Changes to a nanobody directed against a Tissierellia N-acetyltransferase

The target was an N-acetyltransferase from a Tissierellia bacterium, possibly one domain of it: MYLLLNTSYKIKMEFKEYRSFYLGEIKDCLAEIRFTHRDENIIAAESTKVSETLKGQGVGKKLVEKLVNYARNEKKKIIPVCPFVVATFEKTPEYADVWQKE

The starting binder was a nanobody, numbered sequentially like the target: QVQLQESGGGLVQAGGSLRLSCAASGNISDYDFLGWYRQAPGKERELVASIDDDGTAGYADSVKGRFTISRDNAKNTVYLQMNSLKPEDTAVYYCAALQFALGVIPRRSGKTSVYWGQGTQVTVSS

A model of the two together, with the target as the first chain:
Amino acid sequence: MYLLLNTSYKIKMEFKEYRSFYLGEIKDCLAEIRFTHRDENIIAAESTKVSETLKGQGVGKKLVEKLVNYARNEKKKIIPVCPFVVATFEKTPEYADVWQKE
Amino acid sequence: QVQLQESGGGLVQAGGSLRLSCAASGNISDYDFLGWYRQAPGKERELVASIDDDGTAGYADSVKGRFTISRDNAKNTVYLQMNSLKPEDTAVYYCAALQFALGVIPRRSGKTSVYWGQGTQVTVSS
């Protein structure tokens, strides 16, 4: 905990740890999918980013695949929060095993 | 860990062509993407072409239609065919191998996701 009191939004952001599957430099990545742990068995896929140069190469779907494989290996379920992840899960019956409906 | 060595750079007249090659010491099939970056004097390094393990390629708008990235897994080599070269294409060109990595935010810690070659100079004279 870094900044206390009177800045509860900032404190929440500093406590909210994200993990990311990313491509490129961690400080300035070309693509990433960010996720958080809702509990020890559930992760939430919060957002995705893909640079313009990578468009058309299926990078977003590859990011989701990495997250799905991670969840399977960790015996966890995924809540798709990011609209792209929701759409990908809706189109991919093979991901039903990790899909945590809210 | 892959090591990458570029070759084929040089001086060329505007309108000309060059073919860059990138030889890898490791198996290029182990990486999610292979790409070519360039860095002009005073500018940040930019991705100009990328190719995935299925052979699907992507290009920056500034080079679309003029540059072609390809890979030869048997020769463990990545190529960049550069046609219709312009003085604006003058830069050091870097081969790169990219793999998805897991990292922690906001601390921005994680495994290496990019491996760089040494670079090769391309100079396009007007």
């Amino acid at each position: 905990m870094y900044l206390l009191l009177n800045t509860s939004y900032k404190i929440k952001m500093e406590f909210k740890e994200y993990r990311s599957f990313y491509l490129g430099e961690i400080k300035d990545c070309l693509a990433e999918i960010r996720f958080t742990h809702r509990d020890e068995n559930i992760i939430a896929a919060e957002s995705t980013k893909v640079s313009e140069t990578l468009k058309g190469q299926g990078v977003g779907k590859k990011l989701v695949e990495k997250l799905v494989n991670y969840a399977r290996n960790e015996k966890k379920k995924i809540i798709p929060v990011c609209p792209f992840v929701v759409a990908t899960f809706e189109k991919t019956p093979e991901y039903a095993d990790v899909w945590q409906k809210e | 860990q892959v090591q990458l060595q570029e070759s084929g750079g040089g001086l060329v007249q505007a309108g000309g062509s060059l073919r860059l090659s990138c030889a890898a010491s490791g198996n290029i099939s182990d990486y999610d993407f292979l790409g070519w970056y360039r860095q002009a004097p005073g500018k940040e390094r930019e991705l100009v072409a990328s190719i995935d393990d299925d052979g699907t390629a992507g290009y920056a708008d500034s080079v679309k239609g003029r540059f072609t990235i390809s890979r030869d897994n048997a020769k463990n080599t990545v190529y960049l065919q550069m046609n219709s070269l312009k003085p604006e294409d003058t830069a050091v060109y870097y081969c790169a191998a990219l793999q998805f990595a897991l990292g922690v935010i906001p601390r921005r810690s994680g495994k290496t996701s990019v491996y760089w070659g040494q670079g090769t100079q391309v100079t396009v004279s007007s």

All structures and effects on binding reported here were computed, not measured.

The first mutant combined A101→V and G110→P in the binder's CDR3. A101 lay against target Y22, backbone hydrogen-bonded to backbone, while G110 grazed target Y22 and I26. Compared with the starting design, the pair was predicted to preserve affinity. V101 kept alanine's contacts, consistent with an interaction made largely through the main chain, and P110 had no steady partner. Neither change was kept.

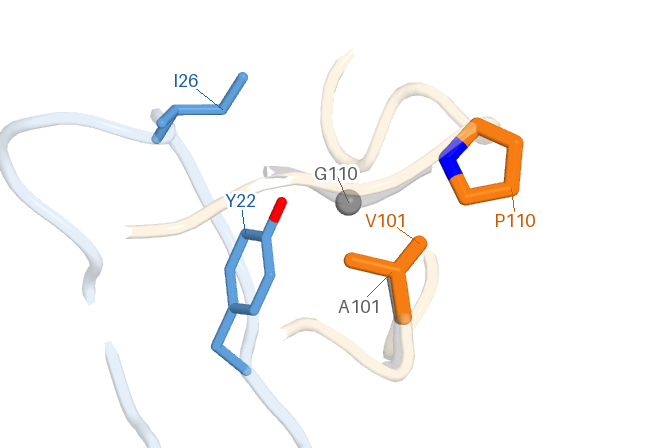
A101→V and G110→P near target Y22 and I26, with old side chains in gray, new ones in orange and target residues in blue. Dashes in these pictures mark polar contacts in a single prediction; a bond that most other predictions lack is treated as absent in the text.

The next mutant paired A101→V with G110→D, at the same positions beside target Y22. In the model it behaved as a binder equivalent to the running best, still the starting design. V101 again held Y22, and D110 made no lasting contact. Position 110 seemed to matter little, accepting either a ring or a charge.

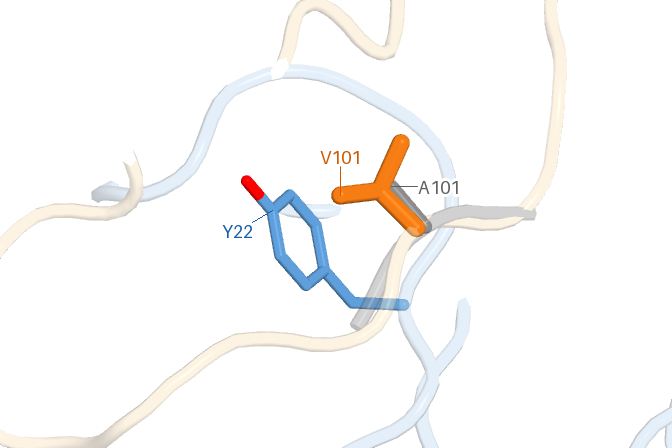
A101→V beside target Y22.

A101→V was then joined by V104→P, replacing a CDR3 valine that rested on target E17. This variant's predicted affinity rose above the running best, and both changes were carried forward. P104 only brushed target Y18 and R19, but binder L102 and I105 gained contact with R19, and binder R107 with target I26. Since V101 had brought no gain in its earlier pairings, proline was the likelier cause, perhaps by shaping the loop along the target's strand.

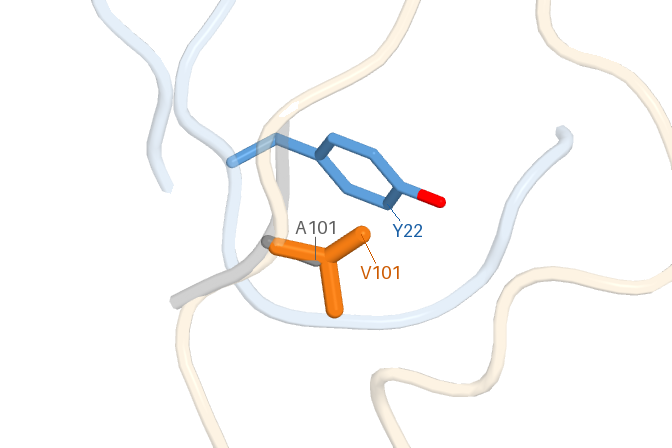
A101→V and target Y22.

Another mutant carried F33→Q in CDR1 with F100→D, V101→P and L102→V in CDR3. Both phenylalanines touched target L23, V59 and K62; V101 bonded to target Y22, and L102 lay on target R19, F21, F35 and Y70. The variant was predicted to bind far worse, and no reliable complex emerged. Polar replacements probably suited the hydrophobic surface poorly, and proline lacks a backbone hydrogen-bond donor, but the effects could not be separated.

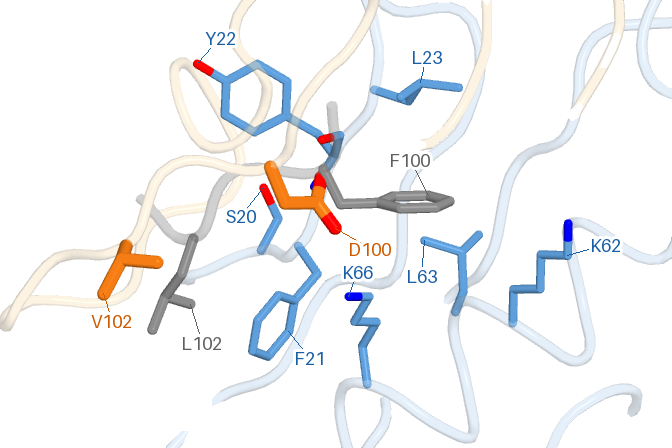
F100→D and L102→V, overlaid on the earlier design's pose, with target S20 to L23, K62, L63 and K66.

T56→N in CDR2 came with R107→M in CDR3. T56 touched and hydrogen-bonded to target Q57, while R107 lay across target Y22, I26 and C29 and formed a salt bridge with target E32. The pair was predicted to reduce affinity. N56 retained the backbone hydrogen bond, whereas M107 had no steady contact. Loss of arginine's packing and charge was the more plausible cost.

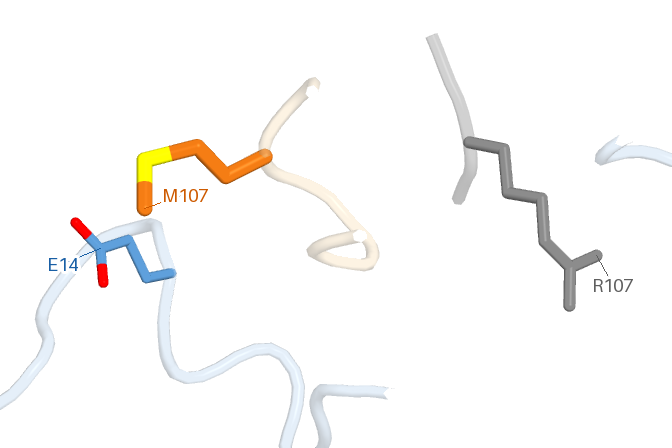
R107→M with target E14, the old binder overlaid on the new pose.

A57→Q in CDR2 and Q99→W in CDR3 replaced marginal residues, the first near target Q57 and the second near target Y22 and L23. The variant behaved computationally as a compromised binder. Neither larger side chain gained a foothold, while binder F33 lost its contact with target Q57 and binder S50 its backbone bond to that residue. The added bulk may have disturbed the neighbouring contacts.

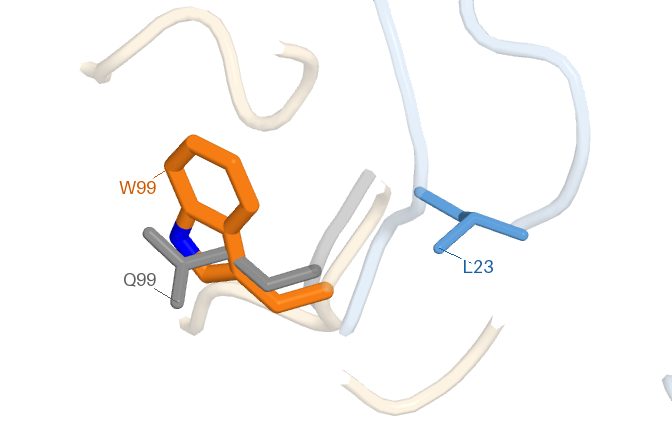
Q99→W beside target L23.

Q99→F, at the same peripheral position, was combined with V114→K, which replaced a CDR3 valine resting on target G24 and E25. Predicted affinity sank below the running best. K114 formed a salt bridge with E25, but F99 remained marginal, and binder L47, R107 and S113 each lost some packing. An exposed ion pair, competing with water, may have been too little compensation.

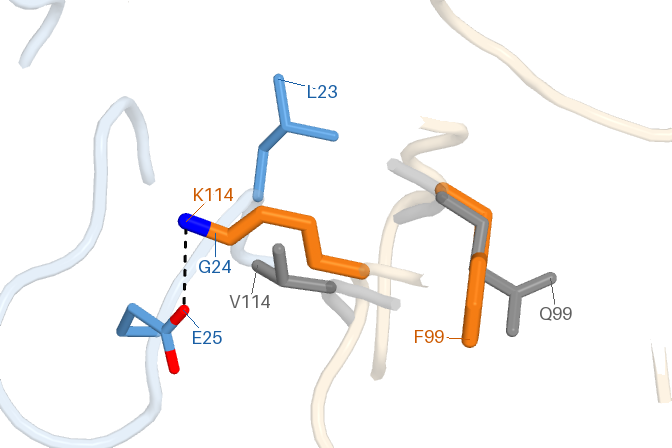
V114→K and Q99→F with target L23, G24 and E25.

T56→Y and S113→Y were tested together. T56 bonded to target Q57, and S113, in CDR3, nestled against target Y22 and G24, hydrogen-bonding to the G24 backbone. The variant bound far worse in the model. Y56 had no steady contact and Y113 only skimmed G24. Both hydrogen bonds were gone, suggesting that aromatic rings did not fit where small polar residues had approached closely.

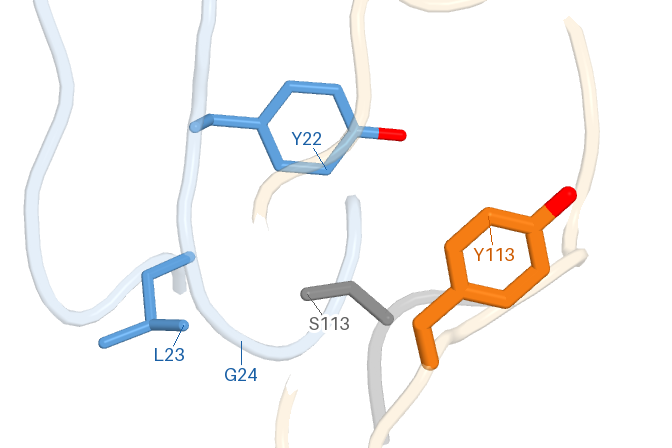
S113→Y with target Y22, L23 and G24.

L102→S and S109→Y altered CDR3, where L102 covered target R19, F21, F35 and Y70 and S109 grazed target I26. The pair was predicted to reduce affinity relative to the running best. S102 reached only F21, and Y109 found no partner. Serine was probably too short to span this aromatic patch.

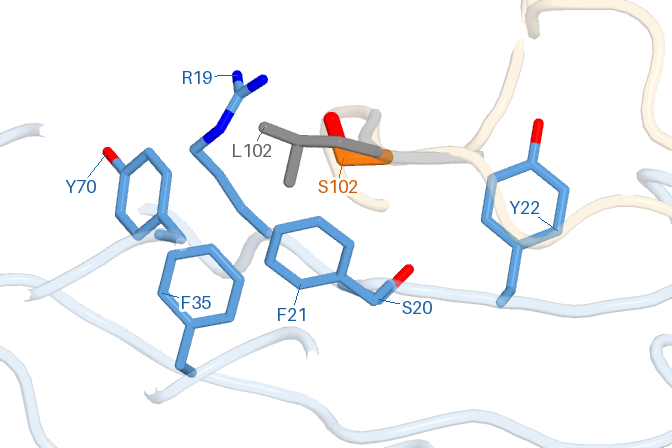
L102→S with target R19 to Y22, F35 and Y70.

G103→N was paired with V114→L. The CDR3 glycine was hydrogen-bonded to target S20 through both backbones, and V114 lay on target G24 and E25. The variant was modelled as a compromised binder. N103 added hydrogen bonds to target R19 and S20, but binder I105 lost its backbone pairing with target Y18, and L114 left the valine's site. The new bonds may have come at the expense of the loop's overall fit.

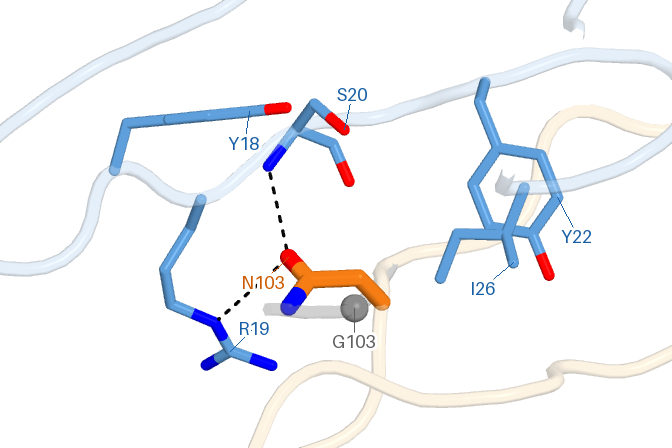
G103→N with target Y18, R19, S20, Y22 and I26.

D53→E and T56→N in CDR2 were combined with Q99→N and F100→I in CDR3. D53 by then had no steady contact, T56 bonded to target Q57, Q99 was peripheral, and F100 sat between target L23 and helix residues V59, K62, L63 and K66. Computed affinity rose, and this mutant became the running best. I100 exchanged V59 for target F21, N56 kept the backbone bond, and E53 and N99 added no contacts. Branched isoleucine may have fitted the groove between strand and helix better, although no change was isolated.

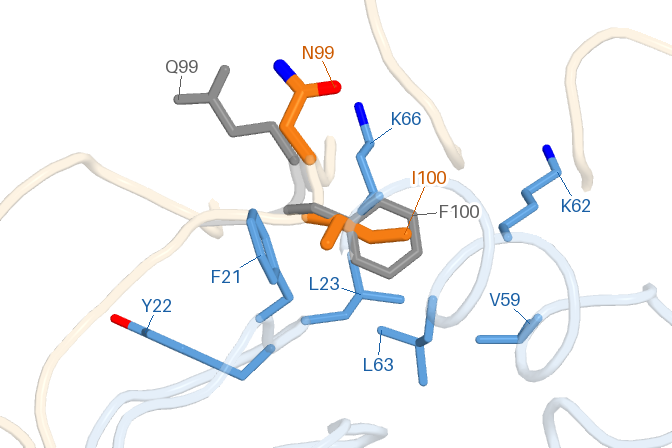
F100→I and Q99→N with target F21, Y22, L23, V59, K62, L63 and K66.

F33→V came with G58→K in CDR2. F33 spanned target L23, Q57, V59 and K62, whereas G58 sat at the edge of target T53 and Q57. The variant was predicted to bind worse. V33 retained only L23, although K58 lay along target T53, G56 and Q57 and hydrogen-bonded to the backbone of target K55. These additions apparently could not replace the ring's broad coverage.

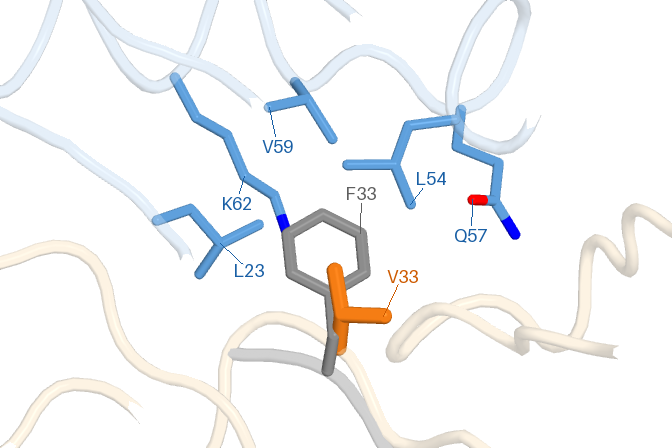
F33→V with target L23, L54, Q57, V59 and K62.

I100→V and S113→T each differed by a single carbon. I100 touched target F21, L23, K62, L63 and K66, and S113 bonded to the backbone of target G24. The pair was predicted to reduce affinity sharply. T113 kept its bond, but V100 lost K62, and binder F33 lost target Q57 and K62. Valine may have underfilled the groove, though the contacts did not fully explain so large a decline.

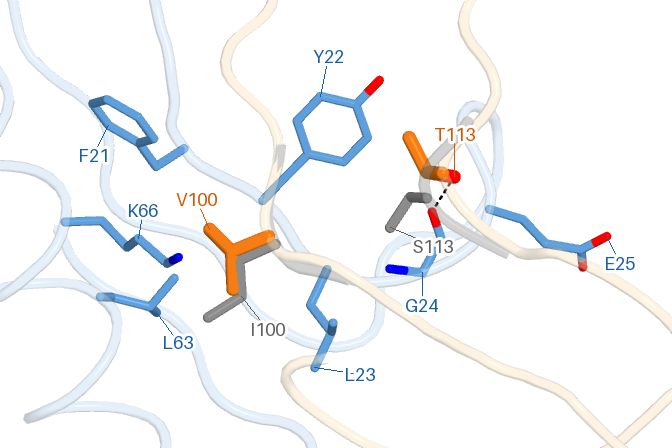
I100→V and S113→T with target F21 to E25, L63 and K66.

L102→E and K111→I changed the leucine on target R19, F21, F35 and Y70 and a CDR3 lysine that only brushed target Y22. The variant behaved in the model as an improved binder and became the running best. E102 formed a salt bridge with R19 while still lying against F21 and F35; I111 remained marginal. Unlike serine, glutamate probably had the length to cover the rings while pairing with arginine, although K111→I may also have contributed.

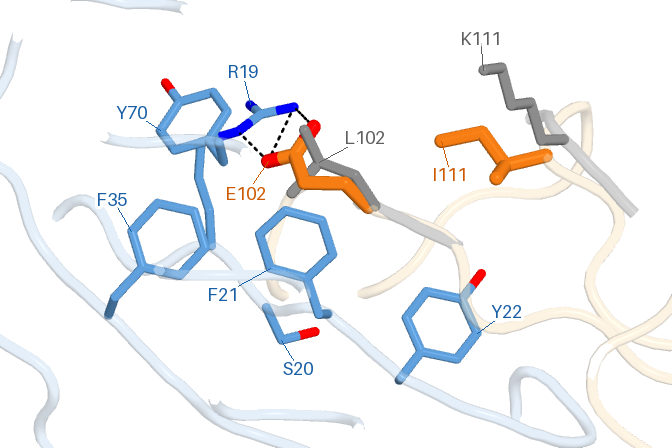
L102→E and K111→I with target R19 to Y22, F35 and Y70.

F33→V was tried again, now with G58→Y, replacing the ring on target L23, Q57, V59 and K62 and the glycine near target T53. Predicted affinity fell below the running best. Y58 rested on T53, but V33 made only glancing contacts, and binder framework residue L47 lost target L30 and L54. The repeated decline suggested that valine was too small for position 33.

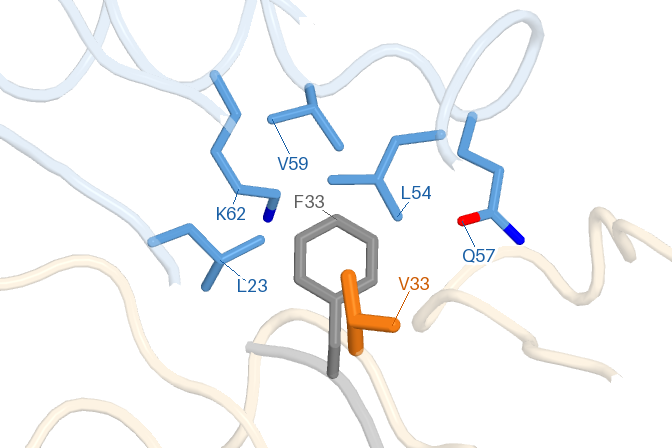
F33→V among target L23, L54, Q57, V59 and K62.

I100→W and V114→R enlarged the residue between the target's strand and helix and the one on target G24 and E25. The variant was predicted to bind far worse. W100 reached target Y22, A31 and V59 but lost F21 and K62, and binder F33 lost target Q57 and K62. R114 formed a salt bridge with E25 while binder R45 lost its own. Tryptophan probably overfilled the groove, and arginine seemed merely to replace an existing ion pair.

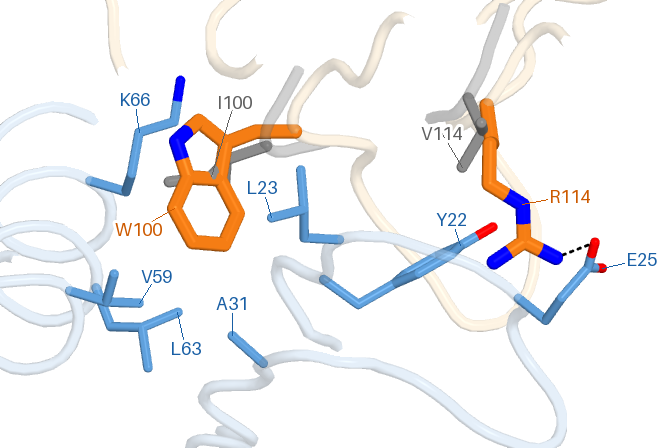
I100→W and V114→R with target Y22, L23, E25, A31, V59, L63 and K66.

A further mutant combined F33→Y, I100→N, R107→S and S113→H. F33 and I100 flanked target L23, R107 paired with target E32, and S113 bonded to target G24. The changes were predicted to reduce affinity greatly, and no dependable pose was obtained. Lost hydrophobic packing, a lost charge and crowding near G24 were all plausible, but could not be told apart.

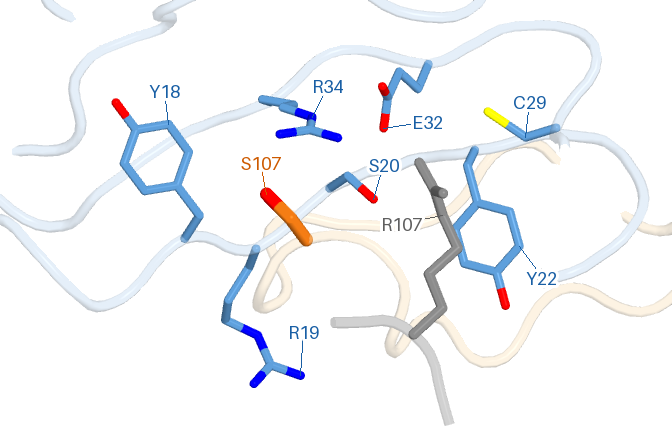
R107→S, overlaid on the earlier design's pose, with target Y18, R19, S20, Y22, C29, E32 and R34.

The best design overall carried D53→E, T56→N, Q99→N, F100→I, A101→V, L102→E, V104→P and K111→I. It had a confidently modelled interface and was predicted to bind far better than the starting nanobody.

Its sequence was: QVQLQESGGGLVQAGGSLRLSCAASGNISDYDFLGWYRQAPGKERELVASIDEDGNAGYADSVKGRFTISRDNAKNTVYLQMNSLKPEDTAVYYCAALNIVEGPIPRRSGITSVYWGQGTQVTVSS

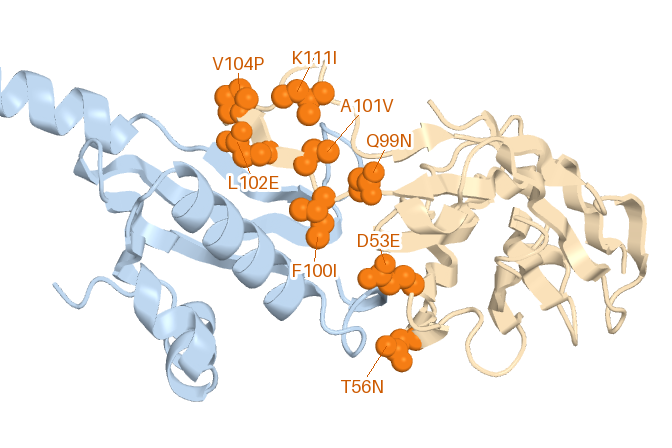
The final complex, with the target in pale blue, the binder in pale orange and side chains differing from the start as orange spheres.

The predictions favored a CDR3 running along target Y18 to Y22, held by backbone hydrogen bonds from binder V101, G103 and I105, with proline at 104. Around target L23 and the neighbouring helix, they favored phenylalanine at binder position 33 and a well-fitted hydrophobic residue at 100, preferably isoleucine. Charges were favored where the side chain also packed, as with binder E102 at target R19 and binder R107 at target E32. Small residues suited the target's G24–E25 loop, with serine at binder position 113 and valine at 114. Binder S50 and N56 held target Q57, while framework R45, L47 and W116 completed the interface.

Because changes always came in groups, these preferences remained inferences. The predictions argued against valine at binder position 33, valine, tryptophan or polar residues at 100, shortening 102, removing R107, enlarging 103, 113 or 114, and placing aromatic rings at 56 or 99. New hydrogen bonds or salt bridges were generally not favored when established packing was lost with them.